The target is human B- and T-lymphocyte attenuator, an inhibitory immune receptor. Its site is a patch of strands and adjoining loops, where exposed nonpolar side chains lie among charged ones.

Target sequence: KESCDVQLYIKRQSEHSILAGDPFELECPVKYCANRPHVTWCKLNGTTCVKLEDRQTSWKEEKNISFFILHFEPVLPNDNGSYRCSANFQSNLIESHSTTLYVTDVKSASERPSKDEMASEFHHHHHHHH

Starting minibinder, 81 residues: DLKKLFKKFKKRFEKYKGFSLEELKKQKELFLEAFEKEFEKLLKKIPKSKRKKIQRKYTSLRFELQDLFNNEIEKAEKKLQ

This is the structural model for those sequences.
Amino acid sequence: KESCDVQLYIKRQSEHSILAGDPFELECPVKYCANRPHVTWCKLNGTTCVKLEDRQTSWKEEKNISFFILHFEPVLPNDNGSYRCSANFQSNLIESHSTTLYVTDVKSASERPSKDEMASEFHHHHHHHH
Amino acid sequence: DLKKLFKKFKKRFEKYKGFSLEELKKQKELFLEAFEKEFEKLLKKIPKSKRKKIQRKYTSLRFELQDLFNNEIEKAEKKLQ
Repeated sequence: KESCDVQLYIKRQSEHSILAGDPFELECPVKYCANRPHVTWCKLNGTTCVKLEDRQTSWKEEKNISFFILHFEPVLPNDNGSYRCSANFQSNLIESHSTTLYVTDVKSASERPSKDEMASEFHHHHHHHH
Repeated sequence: DLKKLFKKFKKRFEKYKGFSLEELKKQKELFLEAFEKEFEKLLKKIPKSKRKKIQRKYTSLRFELQDLFNNEIEKAEKKLQ
């Protein structure tokens, strides 16, 4: 009765759009059997995923599932990029799909809703073109 | 609403028992994608302030459905050995 594996789940092609200066949390859902595995977050740099050893992380336990959380307090412009969580289980490396943070630099974030700036020149970073 | 969606998919899973190993692996992906798509429709009806909590519940239930398939795949693998 030990057909139990460690599983990590991040939805394929997941994305988050966040303003620099805001707090944020990336969650890595983890299913495990008897013992919680050691899980790490890393950030993609070219072909290598660089471990984020000095970042604030924590675990959140819920019934039947745990979440390994990477904290951004606050998100910085350099946090832009793709992240993945991984674990070693029985000498096997298990990796999640990556998730991408799109960080927008906040140049006038202190101004309330831009009373005037509705459709200035800015917009449309969102879908199309680039 | 999420409990009803989960029960629906749990019942739907029964038709895959006994499938070949190759078919189980293929259907697992399609099955989980379908569950996710229906969850996304349900999520749009949920107030934004409650979405994070229900997404966590969804993930837990998705793992349960994944386990059903993995157990069946394991059974099929043992038959080939």

At the start, the binder's helix 3 lies across target Y9, P29 and I65, while acidic residues on helix 2 pair with target K11. All structures and outcomes here are computed, with no measurement of binding behind them. Each mutant is made from the current lead, initially the starting design, and its changes carry forward only if it becomes the lead.

## Mutant 1: S60→R and F63→H

On helix 3, S60 grazes target N64 and I65, while F63 rests against target Q7, Y9, P29, K31 and I65. The calculation disfavors the pair. No reliable pose emerges. Losing the phenyl ring's nonpolar contact is a plausible cause, but the arginine could also contribute.

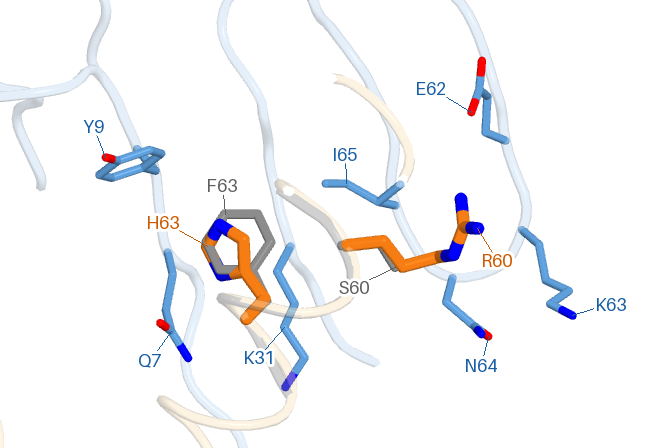
S60→R and F63→H laid onto the earlier pose near target Y9, N64 and I65, with old side chains gray, new ones orange and target residues blue. Each close-up shows one of several predicted models, with close polar atoms joined by dashes; some don't hold up in repeat predictions, and the text doesn't count them.

## Mutant 2: R56→K and S60→E

R56, on helix 3, forms salt bridges with target E27 and E62 and lies against target F67 and the like-charged K60. Binder S60 makes only glancing contact. This mutant is favored and becomes the current lead.

K56 keeps target E62 and F67 but leaves E27 and K60, and binder E60 settles against target N64 and I65. Binder Y58 and F63 gain contacts, while E36 and K52 each lose a salt bridge. Better packing or less repulsion may explain the gain, though neither change is isolated.

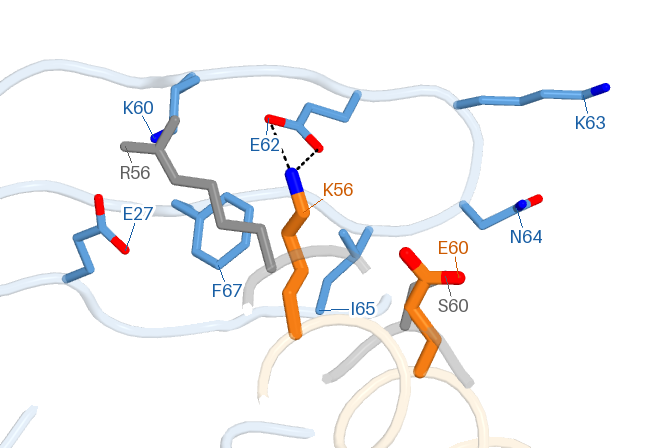
R56→K and S60→E beside target E27, K60, E62, N64, I65 and F67.

## Mutant 3: R62→A

R62 reaches from helix 3 to lean on target Y9. Alanine is favored by the calculation and carries forward. A62 still touches that tyrosine, and helix 2 gains contacts: E29 with target R12 and H97, and L32 with R12. Helix 3 gives up some contact with target Q7 and Y9. Removing a long, positive side chain may let the binder settle closer to target R12.

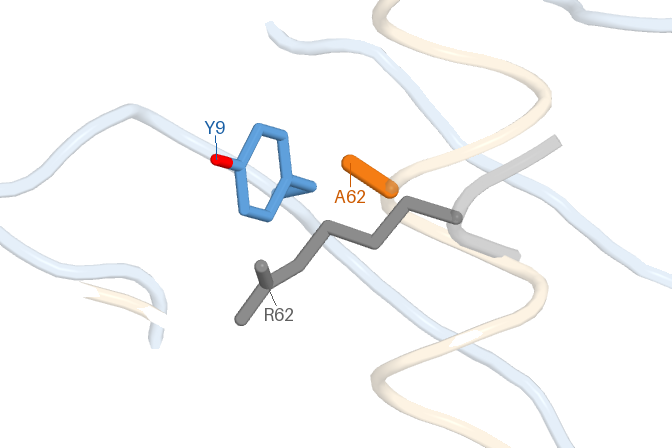
R62→A next to target Y9.

## Mutant 4: E36→M

In the current lead, E36 on helix 2 nestles among target Y9, K11 and R12. It hydrogen-bonds to Y9 and the R12 backbone, and forms a salt bridge with R12. Methionine is strongly disfavored. The binder cannot be placed with confidence, probably because methionine offers similar length without the carboxylate that makes those polar bonds.

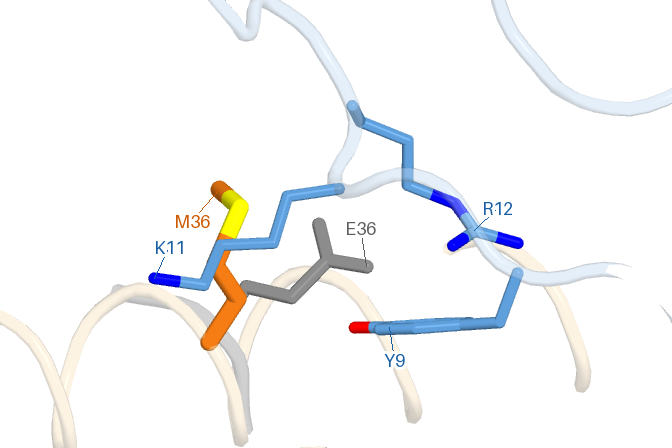
E36→M laid onto the earlier pose, with target Y9, K11 and R12.

## Mutant 5: E29→N and A62→G

E29 on helix 2 pairs with target R12 and hydrogen-bonds to target H97, while A62 on helix 3 touches target Y9. The calculation heavily disfavors this mutant and leaves its pose uncertain. Asparagine cannot form the salt bridge, and glycine both removes a methyl group and tends to loosen helices, so either could be responsible.

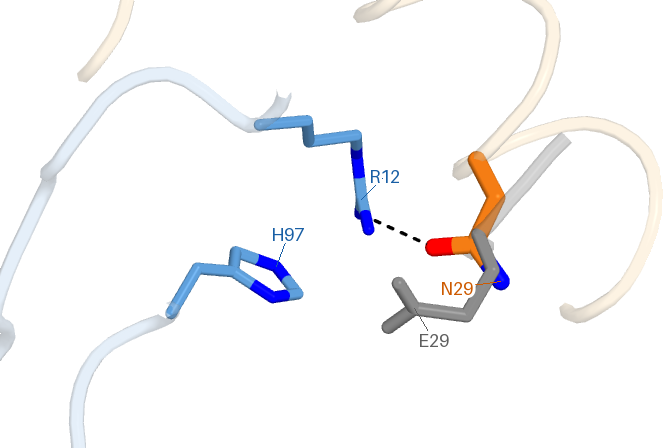
E29→N near target R12 and H97.

## Mutant 6: E36→W and F63→N

E36 bonds to target Y9 and R12, and F63 now spreads over target Q7, L8, Y9, P29, V30, K31 and I65. Together, the changes are strongly disfavored. There is no dependable pose to inspect. Removing a polar network from helix 2 and a broad nonpolar contact from helix 3 likely weakens both sides of the modelled interface.

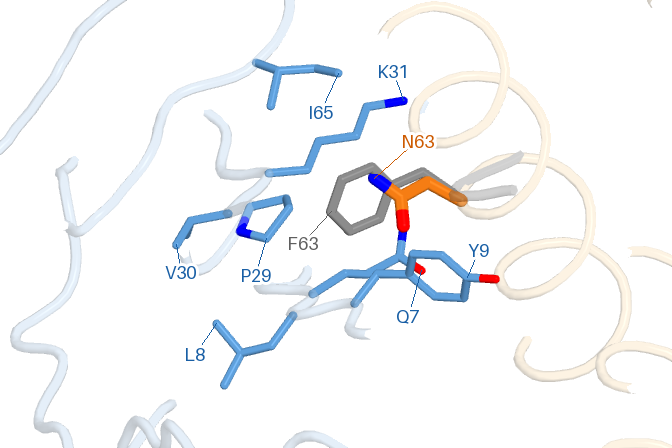
F63→N laid onto the earlier pose, facing target Q7, Y9, P29, K31 and I65.

## Mutant 7: Y58→Q

Y58 on helix 3 hydrogen-bonds to target Y9 and presses against target Y9 and K11. The calculation favors glutamine, giving a new lead. Q58 keeps the hydrogen bond without the ring's packing. Binder T59 regains contact with target Y9, while binder F39 leaves target K11. A slimmer polar side chain may give the target tyrosine more room against helix 3.

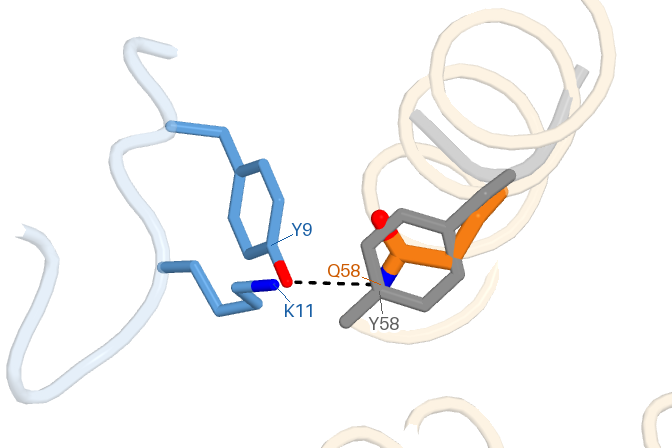
Y58→Q beside target Y9 and K11.

## Mutant 8: L43→K

L43 on helix 2 has no consistent contact with the target. Lysine is neither favored nor disfavored, so the current lead stands. K43 comes near the like-charged target K11, apparently at little cost, perhaps because both flexible side chains can turn toward solvent.

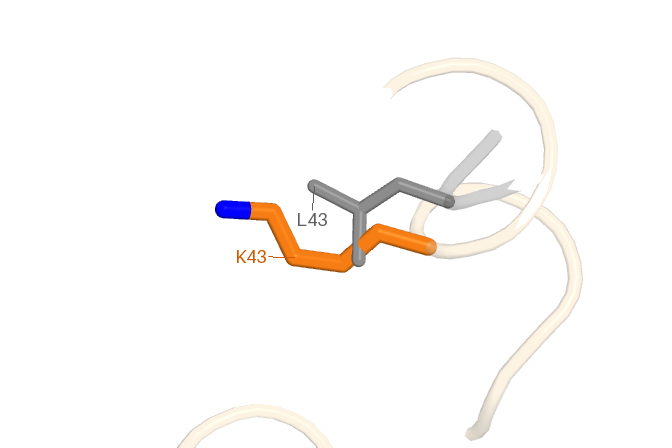
L43→K, with no target residue close enough to be drawn.

## Mutant 9: K75→A

K75, toward the end of helix 3, makes no lasting target contact. The calculation is indifferent to this change, which is not kept. A75 does not engage the target either, suggesting that the position contributes little to the interface.

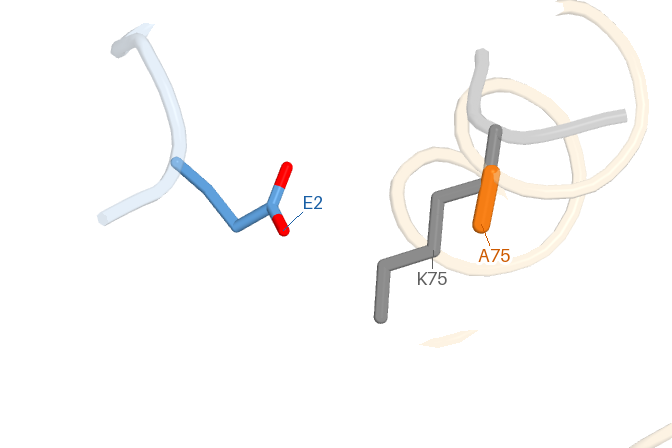
K75→A with target E2.

## Mutant 10: K56→I

K56 on helix 3 forms a salt bridge with target E62. Isoleucine comes out about level with the current lead, and lysine stays. I56 rests against E62 without pairing charges. Binder K52 gains a salt bridge to target E27 but approaches target K60, and binder E60 leaves target N64. These gains and losses may roughly cancel.

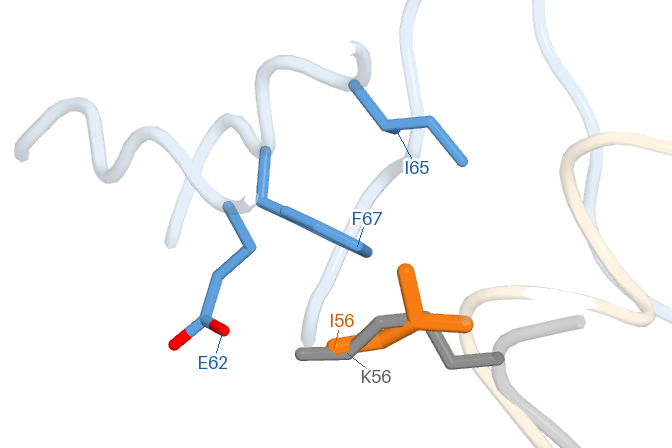
K56→I near target E62, I65 and F67.

## Mutant 11: E36→P and T59→L

E36 ties helix 2 to target Y9 and R12, while T59 on helix 3 sits against target Y9, P29 and I65. The pair is disfavored by a wide margin, and no trustworthy pose results. Proline removes the carboxylate and probably distorts the helix. Leucine might crowd its neighbors, but its separate effect is unknown.

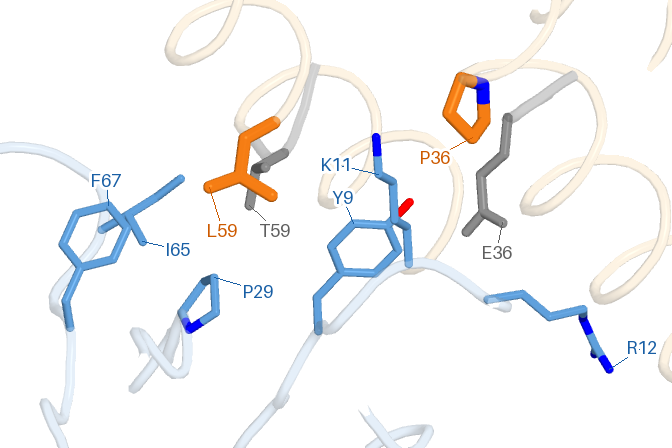
E36→P and T59→L with target Y9, K11, R12, P29 and I65.

## Mutant 12: F63→H

From helix 3, F63 covers target Q7, L8 and Y9 on one strand and P29, V30 and K31 on another. Histidine is strongly disfavored by the calculation. The binder's placement becomes uncertain, this time through a change at position 63 alone. The smaller, more polar ring is probably a poor match for the nonpolar parts of this surface.

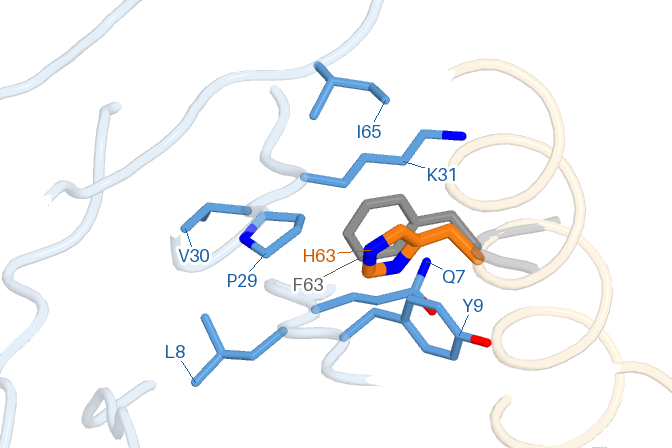
F63→H laid onto the earlier pose, over target Q7, L8, Y9, P29, V30 and K31.

## Mutant 13: E36→D

E36 contacts target Y9 and K11 and reaches both the side chain and backbone of target R12. The calculation strongly disfavors aspartate. D36 retains Y9 and K11 but loses R12 entirely, and binder Q58 and T59 also let go of target Y9. Since the charge is unchanged, glutamate's extra methylene seems to supply necessary reach.

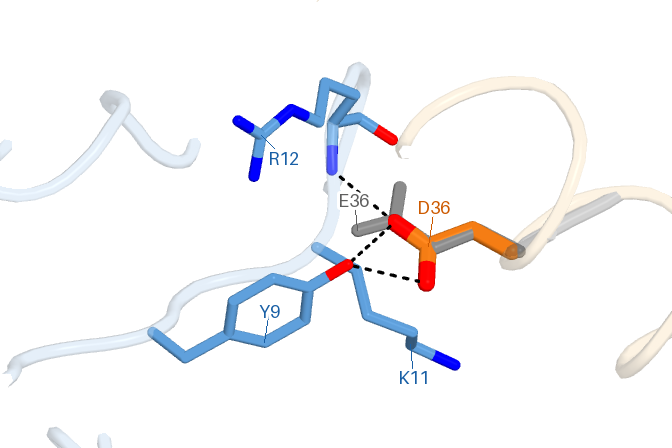
E36→D near target Y9, K11 and R12, with the old binder laid onto the new pose.

## Mutant 14: L32→A

L32, a turn from E36 on helix 2, lies against target R12. Trimming it to alanine is sharply disfavored. A32 scarcely reaches the arginine, and although binder E33 now touches it, binder E29 loses its hydrogen bond to target H97. A bulky side chain here may hold R12 in place for its acidic partners.

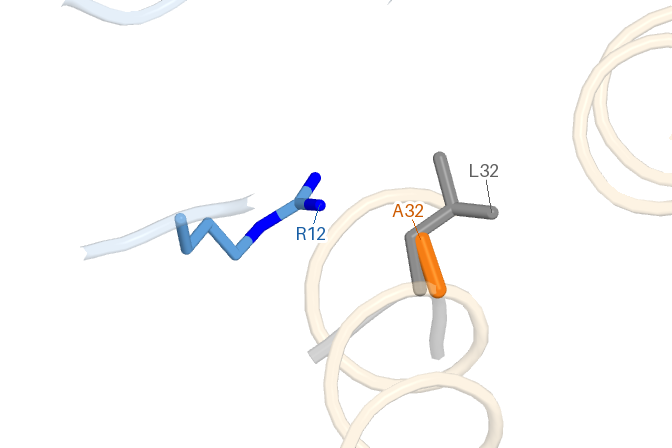
L32→A beside target R12.

## Mutant 15: F63→L and N70→K

F63 spans the strands around target Y9 and P29, while N70, farther along helix 3, just brushes target Q7. This mutant is disfavored by the calculation. L63 touches only target Y9, K31 and I65, and K70 gains a salt bridge with target D5. Binder T59 and E60 lose target I65 and N64, respectively. The new charge pair seemingly fails to offset the reduced packing, though the changes are not separated.

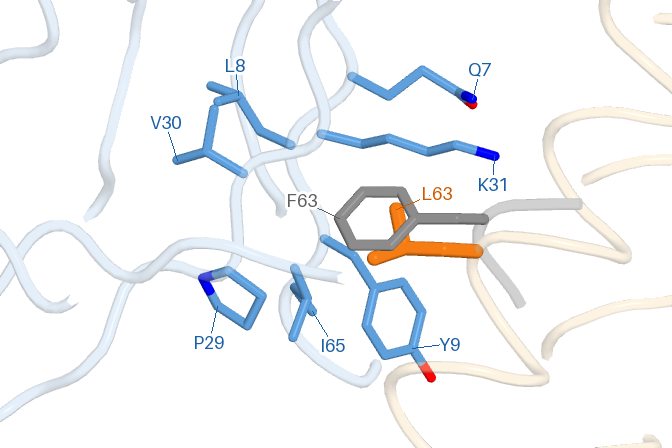
F63→L facing target Q7, Y9, P29, K31 and I65.

## Mutant 16: F9→Y and L32→F

Binder F9 on helix 1 has no regular target partner, and L32 on helix 2 supports target R12. The calculation favors the pair, and both changes enter the current lead. The binder's new Y9 stays off the interface, whereas F32 touches both target Y9 and R12. Binder E33 also meets R12, while K52 and K56 draw near target K60. The broader contact of F32 is the likelier explanation, but an effect from helix 1 cannot be excluded.

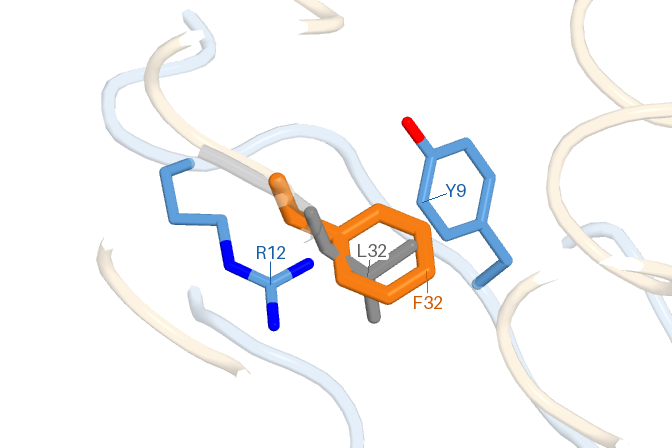
L32→F beside target Y9 and R12.

## Mutant 17: D67→S

D67 on helix 3 now only skims target Q7. Serine leaves the prediction essentially unchanged and is not carried forward. S67 hydrogen-bonds to Q7, and binder K56 moves away from target K60. The contacts do not explain why this brings no benefit.

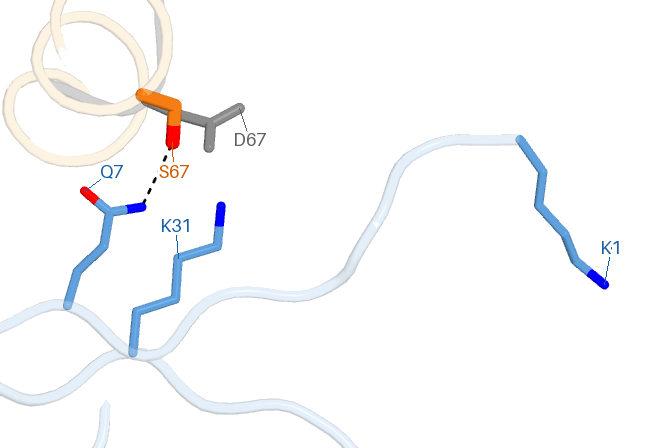
D67→S near target K1, Q7 and K31.

## Mutant 18: E33→T and K56→R

E33 on helix 2 touches target R12. K56 on helix 3 pairs with target E62, rests on target F67 and lies near target K60. The calculation shows no real preference, so the current lead remains. T33 hardly meets R12, while R56 adds a salt bridge to target E27. Binder E60 gains a hydrogen bond to target N64, and binder T59 loses target Y9. The exchanges may balance out.

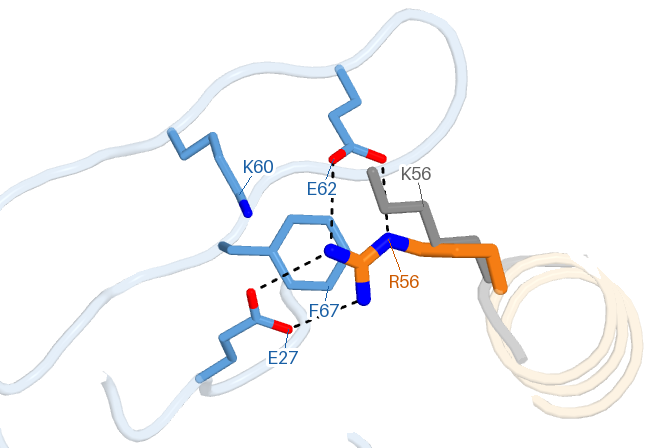
K56→R among target E27, K60, E62 and F67.

## Mutant 19: K28→Q and E36→W

On helix 2, K28 makes marginal contact with target R12, while E36 bonds to target Y9 and R12 and touches K11. The mutant is heavily disfavored, with no convincing pose. Replacing the carboxylate with a bulky ring is the probable cause, given the other results at position 36, although K28→Q is untested alone.

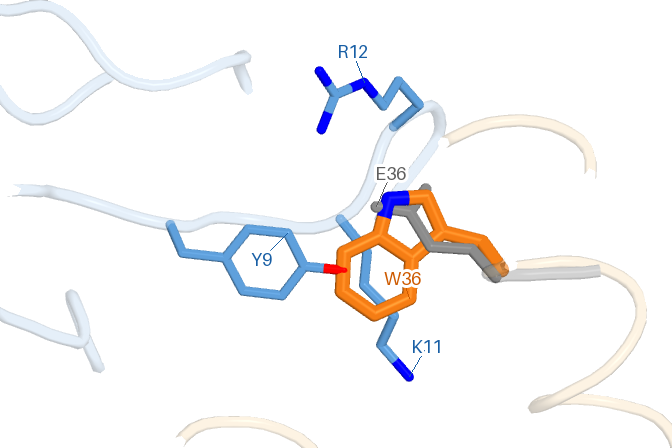
E36→W laid onto the earlier pose, with target Y9, K11 and R12.

## The final design and what the target prefers

The best design is mutant 16, which carries F9→Y, L32→F, R56→K, Y58→Q, S60→E and R62→A. The calculation strongly favors it over the start, and its predicted interface is confident.

Final sequence: DLKKLFKKYKKRFEKYKGFSLEELKKQKELFFEAFEKEFEKLLKKIPKSKRKKIQKKQTELAFELQDLFNNEIEKAEKKLQ

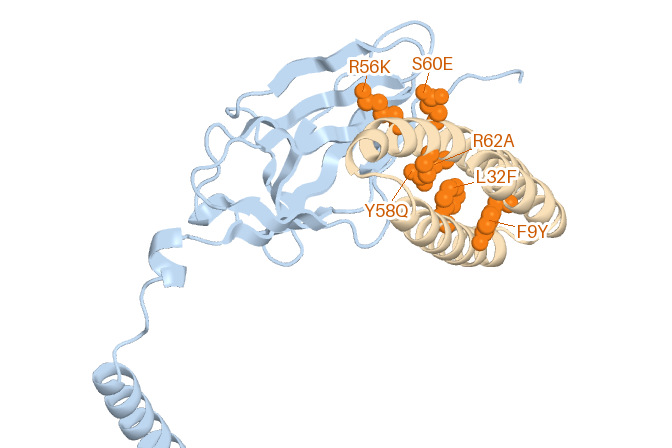
The final complex, with the target pale blue, the binder pale orange and side chains that differ from the start as orange spheres.

The predictions favor a binder that flanks target Y9 with two helices. On helix 2, position 36 needs glutamate, whose carboxylate reaches both target Y9 and R12. Position 32 needs a large nonpolar side chain against R12, with phenylalanine in the best design. Binder E29 and E40 add salt bridges to target R12 and K11, although neither is tested alone.

On helix 3, the predictions favor phenylalanine at 63, spread across the target strands around Y9 and P29. Modest side chains suit the neighboring positions: glutamine at 58 to hydrogen-bond with target Y9, and alanine at 62 to lie against it. Binder T59 and E60 extend the contact toward target I65 and N64. Positions 43, 56, 67 and 75 tolerate the substitutions tried, and an added polar bond at the rim does not by itself ensure a gain.

For predicted binding, the changes to avoid are shortening or neutralizing binder E36, trimming position 32 to alanine, and replacing F63 with something smaller or more polar. Proline and glycine in the contacting helices also look risky, though each appears only alongside another change.